# Tuning an antibody Fv against an ASPIC/UnbV domain-containing protein

The surface covered by this antibody consisted mostly of two loops, together with neighbouring strand residues and a little helix, on an ASPIC/UnbV domain-containing protein from Deinococci. All structures were predicted, and every verdict on binding was computed from them rather than measured.

Target sequence: MKPQVYRWLSVGQSYRYGPKLGKGDDARRGTTCTVLTVPRAGSKPANVLVQWPDGHTAVVPSGVLRAP

Starting Fv: VH: QVQLVESGGGVVRPGRSLRLSCAASGFTIRDQLMNWVRQAPGKGLEWVAYIQRLIDDKYYRDSVKGRFTISRDDSKNTLYLQMNSLRTEDTAVYYCARDILVSVRGGKLPVAFDVWGLGTTVTVSS VL: DIVMTQSPLSLSVTPGEPASISCRSSQSLVADNGLSFLDWYLQKPGHSPQLLIYLASKRFSGVPDRFSGSGSGTEYTLKISRVEAEDVGVYYCMQVLDDSLTFGQGTKLEIK

Folding the sequences together gives this model.
Amino acid sequence: MKPQVYRWLSVGQSYRYGPKLGKGDDARRGTTCTVLTVPRAGSKPANVLVQWPDGHTAVVPSGVLRAP
Amino acid sequence: QVQLVESGGGVVRPGRSLRLSCAASGFTIRDQLMNWVRQAPGKGLEWVAYIQRLIDDKYYRDSVKGRFTISRDDSKNTLYLQMNSLRTEDTAVYYCARDILVSVRGGKLPVAFDVWGLGTTVTVSS
Amino acid sequence: DIVMTQSPLSLSVTPGEPASISCRSSQSLVADNGLSFLDWYLQKPGHSPQLLIYLASKRFSGVPDRFSGSGSGTEYTLKISRVEAEDVGVYYCMQVLDDSLTFGQGTKLEIK
Repeated sequence: MKPQVYRWLSVGQSYRYGPKLGKGDDARRGTTCTVLTVPRAGSKPANVLVQWPDGHTAVVPSGVLRAP
Repeated sequence: QVQLVESGGGVVRPGRSLRLSCAASGFTIRDQLMNWVRQAPGKGLEWVAYIQRLIDDKYYRDSVKGRFTISRDDSKNTLYLQMNSLRTEDTAVYYCARDILVSVRGGKLPVAFDVWGLGTTVTVSS
Repeated sequence: DIVMTQSPLSLSVTPGEPASISCRSSQSLVADNGLSFLDWYLQKPGHSPQLLIYLASKRFSGVPDRFSGSGSGTEYTLKISRVEAEDVGVYYCMQVLDDSLTFGQGTKLEIK
């Protein structure tokens, strides 16, 4: 039996941005962004497009997004 | 009305290339996940590739990786499938299909192919 | 890849009688949100496929209510409560859980 570890996200939902220091945009760590794209639930690896309230967008690994 | 129209099919020898097009009308192709699905003569449906909405993340069935490239041109509202190093096993009708997003618990997820084109026929034979 | 297995591969139905088609997956299609990422499609003779059911049980817009889907985990069923002549064609299940989408083999439905 294969383990099923799915990290699912939803378009339009907000998440806390939390990459490790030096592995993303350090100035935005801990801030809330909105997901504009989602991979399929079983996608590995996955990237997502996110947007911050100031209008800035970036493509980030799904694994750096945390529950708010 | 929402419509997908494929073109670019034909008869070619193994090892050659073809580029399929899928012209979209009634919606903006950049805003949707878009798929290619094929069906060999007398056989079932087989998913080939998809491209993510808004970004250029691309996914392929194993048997076409390295040979096929899915892409889109947002200014022409058109999806493409570049098929290189064609094999007889690639003989099929090729459909493009739109993936829909549905609302679940305050967000949206891609779940199904709601619009299909009419298909374009690719024949690879000696 | 997730293997999708349909049964039966062919069935012949008297008009007005029910039909049932099964689809089994090699692994669960249920994500952590509790949803089953399983679709049903019909391809009528000479036509492109058309969506019938998504998320295992939700009817797509315009699909008659005689079509229903059920199941979870690895086993799913499409039922037609009263088969009509226009229901003839090949029925496919498809998983959309992962990035290597796969169809079942198809079930040909005929009127006898």

Antibody residues carry H: or L: for the heavy or light chain and are numbered sequentially along each; target residues have no prefix. In the starting model, CDR-H2 lay against L36 to V38 and L49, CDR-H3 ran along W8 to Q13, and CDR-L3 met A41 to S43. Both chains converged on R40. Each mutant was made from the parent, meaning the best design up to that point.

## 1. H:G107V

H:G107V was predicted to bind much more weakly. The glycine had only grazed S10, V11 and Q13, and the mutant could not be placed reliably. A branched side chain may have crowded CDR-H3 or restricted its backbone.

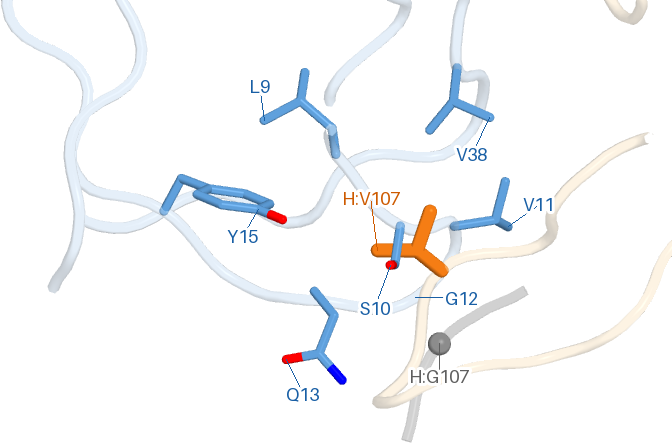
H:G107V overlaid on the parent's pose near S10, V11 and Q13, with the old side chain gray, the new one orange and target residues blue. The close-ups each come from a single predicted structure, whose polar contacts are dashed; only those that persist from model to model count as bonds in the text.

## 2. H:L33E/L:D32W

Computed binding went down with H:L33E/L:D32W. The leucine had brushed R40, and the aspartate Y6 and W8. An acid near arginine and an indole near aromatics looked chemically reasonable, but no dependable pose emerged to show which change was costly.

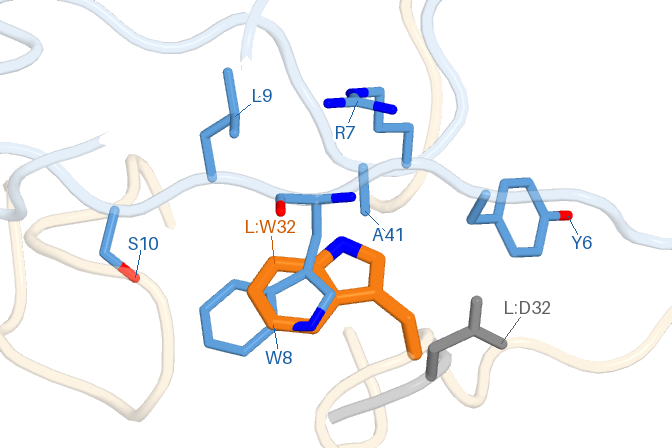
L:D32W overlaid on the parent's pose near Y6 and W8.

## 3. H:R53K/H:I55Y

H:R53K/H:I55Y weakened the modelled interaction. In CDR-H2, the arginine had hydrogen-bonded to the L36 backbone while the isoleucine rested on L49. Lysine's shorter reach or tyrosine's bulk could have been responsible, though the new contacts were uncertain.

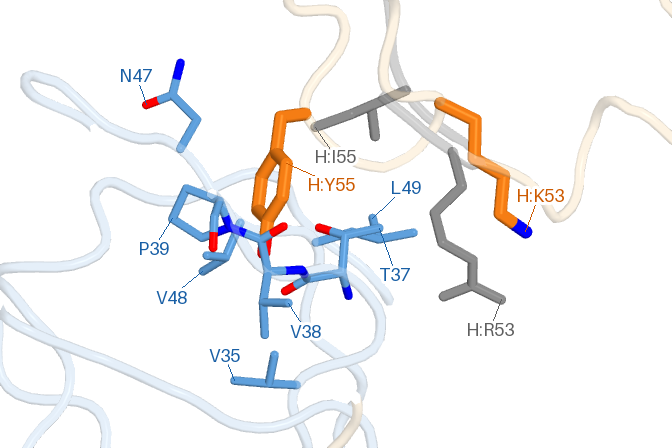
H:R53K/H:I55Y overlaid on the parent's pose near T37 and L49.

## 4. H:L33D/H:G107V

H:L33D/H:G107V was expected to hurt binding. Both original residues had made glancing contacts, H:L33 with R40 and H:G107 around S10, and the mutant had no convincing pose. The contacts did not explain why the loss was smaller than with H:G107V alone.

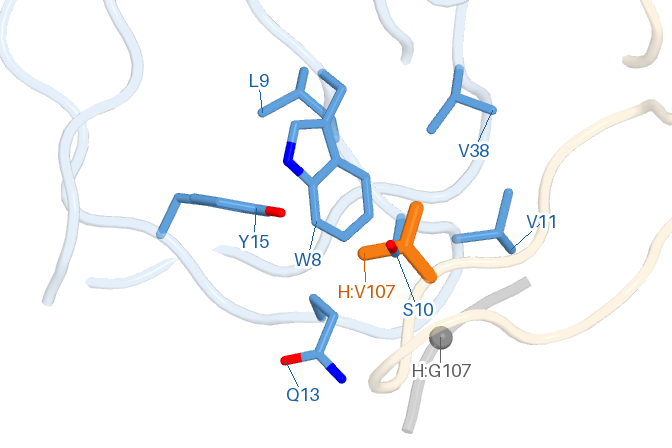
H:G107V overlaid on the parent's pose near W8, S10 and V11.

## 5. H:L33D/L:V96T

The H:L33D/L:V96T mutant was predicted to bind more weakly. Two hydrophobic residues at the fringe of R40 became polar, and the binding geometry was left unclear. Every mutant with an acid at H:33 had lost ground, although each also carried a second change.

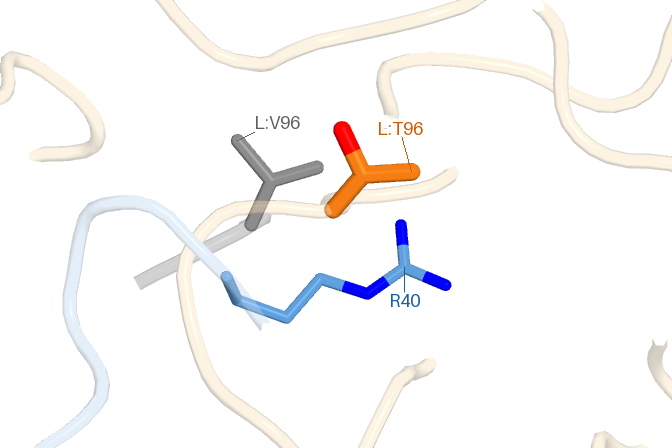
L:V96T beside R40.

## 6. L:L101W

L:L101W was predicted to bind more tightly and became the parent. Like the leucine, this CDR-L3 tryptophan lay against R40, but its flat ring offered a broader face of the kind that suits arginine.

Nearby, H:N35 gained a hydrogen bond to R40, and H:Y50 gained bonds to the R40 backbone and S43. The bonds from L:L97 to A41 and from L:D99 to S43 disappeared. The benefit may therefore have come from a resettling of the whole pocket.

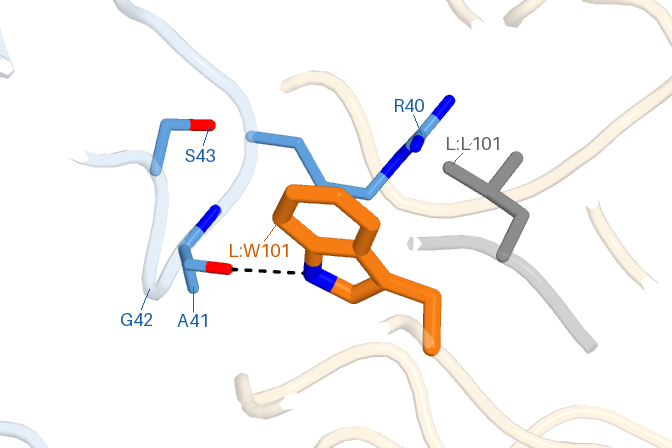
L:L101W beside R40, A41, G42 and S43.

## 7. H:L101Y/H:G107R

Computed binding fell sharply with H:L101Y/H:G107R. Both CDR-H3 positions had made only light contact. Now the tyrosine pressed on V11 and hydrogen-bonded to the V38 backbone, and the arginine covered W8 and S10, while H:L109 lost its packing against S10. These mostly richer contacts did not account for the drop; loop strain from replacing the glycine was one possibility.

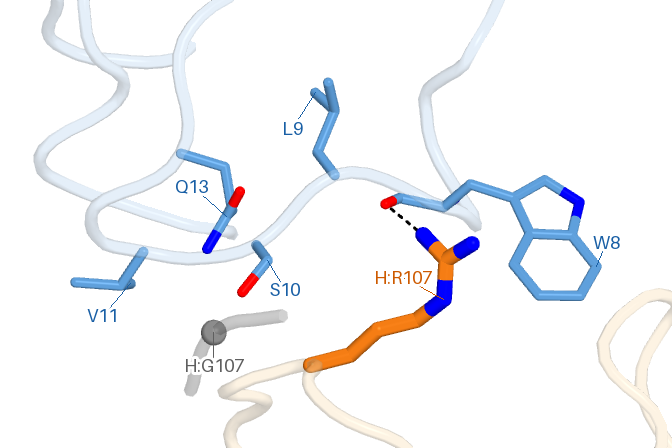
H:G107R near W8, S10 and V11.

## 8. H:Q52W/H:G107S

H:Q52W/H:G107S made the modelled interaction much weaker, leaving no trustworthy pose. The glutamine had leaned on T37 and hydrogen-bonded to the V38 backbone, a role that a rigid indole would probably struggle to fill. The glycine was replaced too, so either change could have mattered.

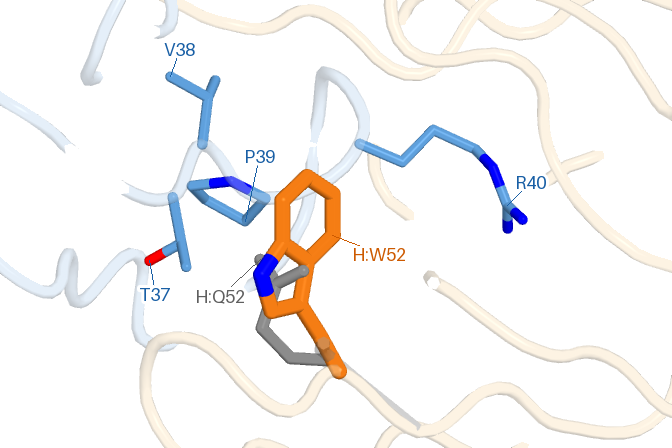
H:Q52W overlaid on the parent's pose near T37 and V38.

## 9. H:R53F/H:D99E

H:R53F/H:D99E was expected to hurt badly. Phenylalanine had no side-chain donor to keep the arginine's bond to the L36 backbone. H:D99, salt-bridged to R40 at the start, only grazed it in this parent, and a longer acid may have fitted poorly. The mutant's placement was too uncertain to check either idea.

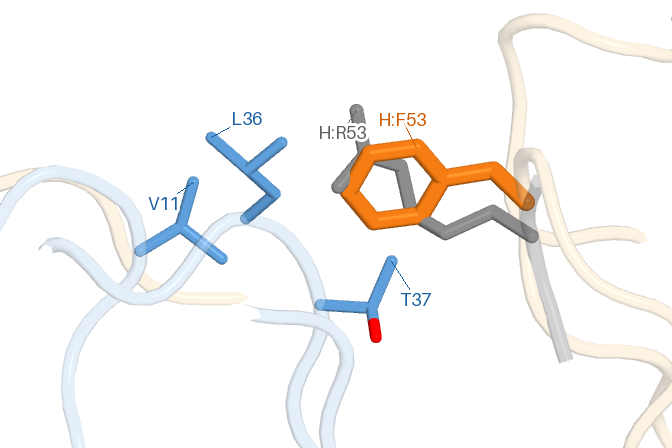
H:R53F near V11, L36 and T37.

## 10. H:Y50E

With H:Y50E, computed binding went far down. The tyrosine had lain against R40 and hydrogen-bonded to its backbone and to S43, whereas the glutamate mutant found no reliable pose. A complementary charge was apparently no substitute for the ring and hydroxyl.

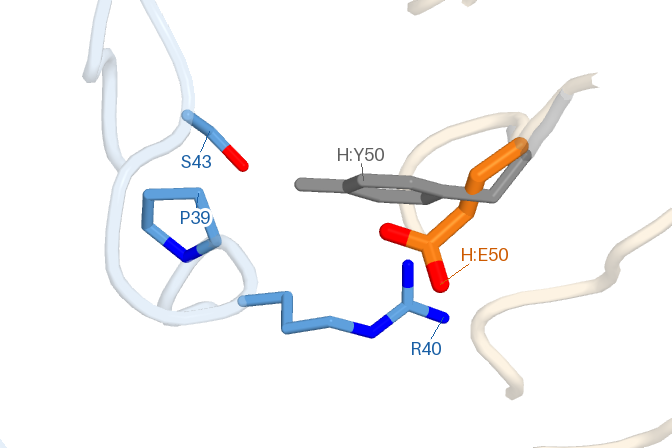
H:Y50E overlaid on the parent's pose near P39, R40 and S43.

## 11. H:I29V/H:L109I

The modelled interaction got stronger with H:I29V/H:L109I, and both changes joined L:L101W in the new parent. Neither residue at H:29 made lasting contact with the target. At H:109, isoleucine sat against S10 as leucine had, while the H:G107 backbone gained a hydrogen bond to S10. The altered branching may have seated CDR-H3 better, but an indirect contribution from H:I29V could not be excluded.

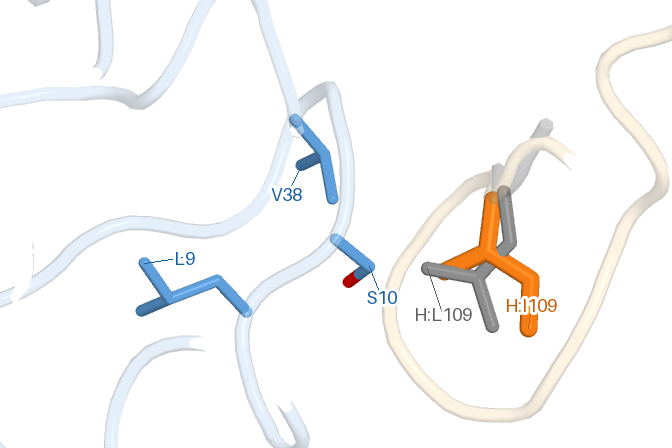
H:L109I near L9, S10 and V38.

## 12. H:L54W

H:L54W was predicted to bind far more weakly. Leucine had fitted against T37 and L49, and with tryptophan the complex could not be modelled with confidence. The indole was probably too large for this spot.

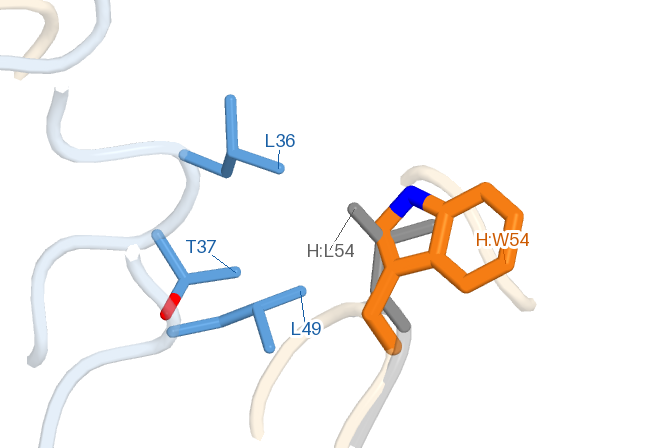
H:L54W overlaid on the parent's pose near L36, T37 and L49.

## 13. H:Y59S

H:Y59S sent computed binding steeply down. This CDR-H2 tyrosine had spanned S43, K44 and P45 and hydrogen-bonded to the P45 backbone; serine kept no stable contact. The H:Y50 bond to the R40 backbone and the H:G107 bond to S10 also went. New contacts, including those of H:D57 with P45 and N47, apparently could not compensate.

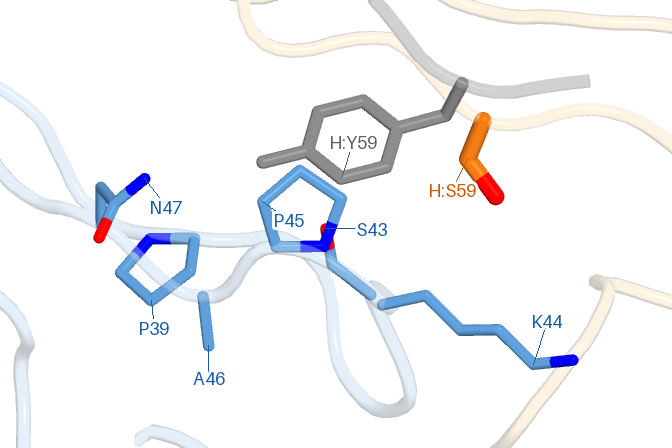
H:Y59S near S43, K44 and P45.

## 14. H:D57L/L:D99L

The modelled interaction became much weaker with H:D57L/L:D99L. H:D57 had only skimmed N47, and L:D99 had skimmed G42 and K44. No clear pose remained, so I could only infer that these polar edges suited acids better, or that the aspartates supported their own loops.

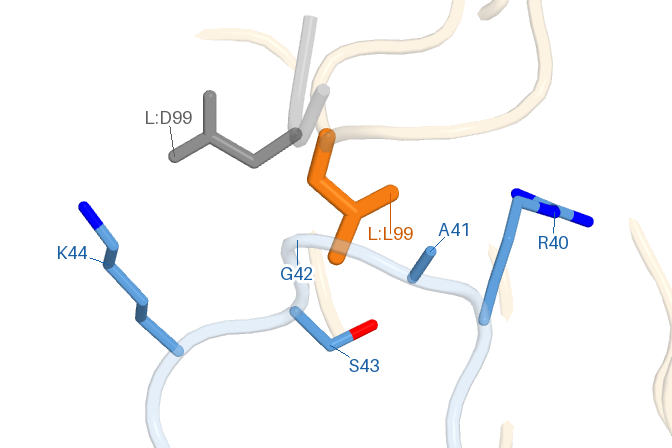
L:D99L overlaid on the parent's pose near G42, S43 and K44.

## 15. H:K108L/L:W101L

H:K108L/L:W101L left computed binding essentially unchanged, and the parent was kept. Leucine at H:108 preserved the backbone hydrogen bond with V11 and added packing against it.

Restoring leucine at L:101 retained the R40 contact but gave up the contacts that tryptophan made in this parent with S43 and the A41 backbone. H:Y50 lost its hydrogen bonds and H:I55 left V59, while L:L97 and L:D99 picked up contacts along A41 to S43. Gains and losses may have cancelled, but H:K108L was never tested alone.

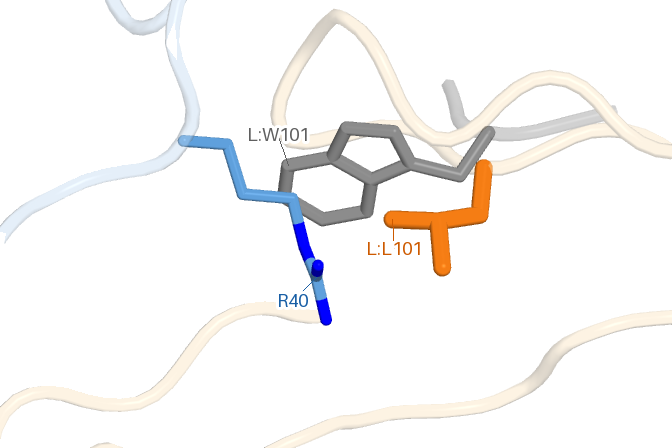
L:W101L beside R40, with the parent overlaid on the mutant's pose.

## 16. H:Y59W

H:Y59W was predicted to bind more weakly. Tryptophan kept the S43 contact and the P45 backbone bond, reached P39 and bonded to the K44 backbone, but lost tyrosine's packing against K44 and P45. Since serine had lost that packing too, the fit of the tyrosine ring seemed to matter.

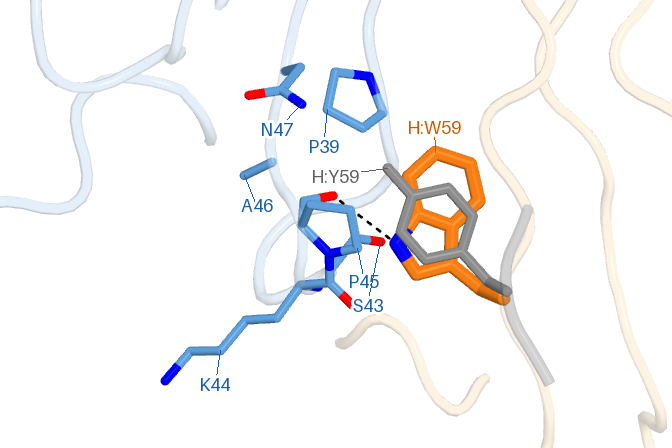
H:Y59W near P39, S43, K44 and P45.

## 17. H:I55Q/L:D99I

H:I55Q/L:D99I was expected to hurt binding severely. H:I55 had rested on hydrophobic L49 and V59, and L:D99 had lightly touched G42 and K44; the new contacts could not be established. A polar amide on a greasy patch and a hydrophobe near lysine were both plausible causes.

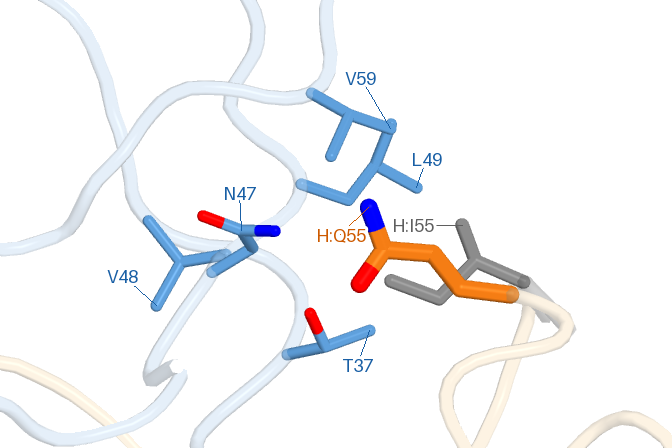
H:I55Q overlaid on the parent's pose near L49 and V59.

## What the target wants from a binder

The best design carried H:I29V/H:L109I/L:L101W. It was predicted to bind much more tightly than the starting Fv, with moderate confidence in the modelled interface.

Final Fv: VH: QVQLVESGGGVVRPGRSLRLSCAASGFTVRDQLMNWVRQAPGKGLEWVAYIQRLIDDKYYRDSVKGRFTISRDDSKNTLYLQMNSLRTEDTAVYYCARDILVSVRGGKIPVAFDVWGLGTTVTVSS VL: DIVMTQSPLSLSVTPGEPASISCRSSQSLVADNGLSFLDWYLQKPGHSPQLLIYLASKRFSGVPDRFSGSGSGTEYTLKISRVEAEDVGVYYCMQVLDDSWTFGQGTKLEIK

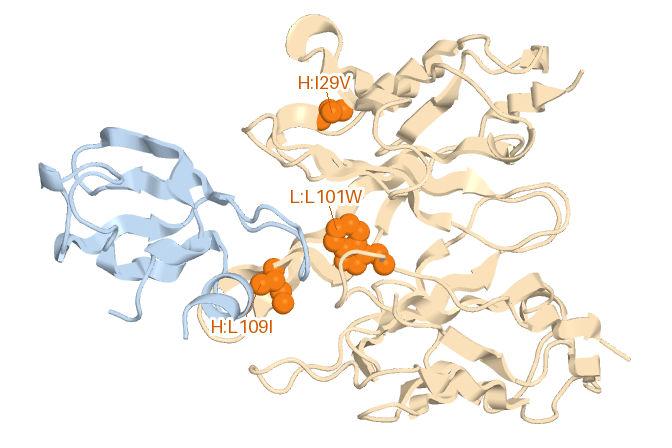
The final complex, with the target pale blue, the antibody pale orange and the side chains of H:I29V/H:L109I/L:L101W as orange spheres.

The predictions favored an aromatic enclosure for R40, built from H:Y50, H:F113 and L:W101, with H:N35 supplying a hydrogen bond and H:D99 a salt bridge. They preferred tyrosine at H:59 across S43 to P45, and medium-sized aliphatic residues at H:54 and H:55 against L49. H:Q52 and H:R53 provided polar side chains for the V38 and L36 backbone. Along S10 and V11, the favored CDR-H3 made its hydrogen bonds through its own backbone, with glycine at H:107 and an aliphatic residue at H:109.

The single changes argued against valine at H:107, glutamate at H:50, tryptophan at H:54, and serine or tryptophan at H:59. Less directly, the paired changes disfavored acids at H:33 and hydrophobic replacements for H:D57 and L:D99. Extra bulk was predicted to help beside R40 at L:101, but elsewhere the models generally favored keeping side chains close to their original size.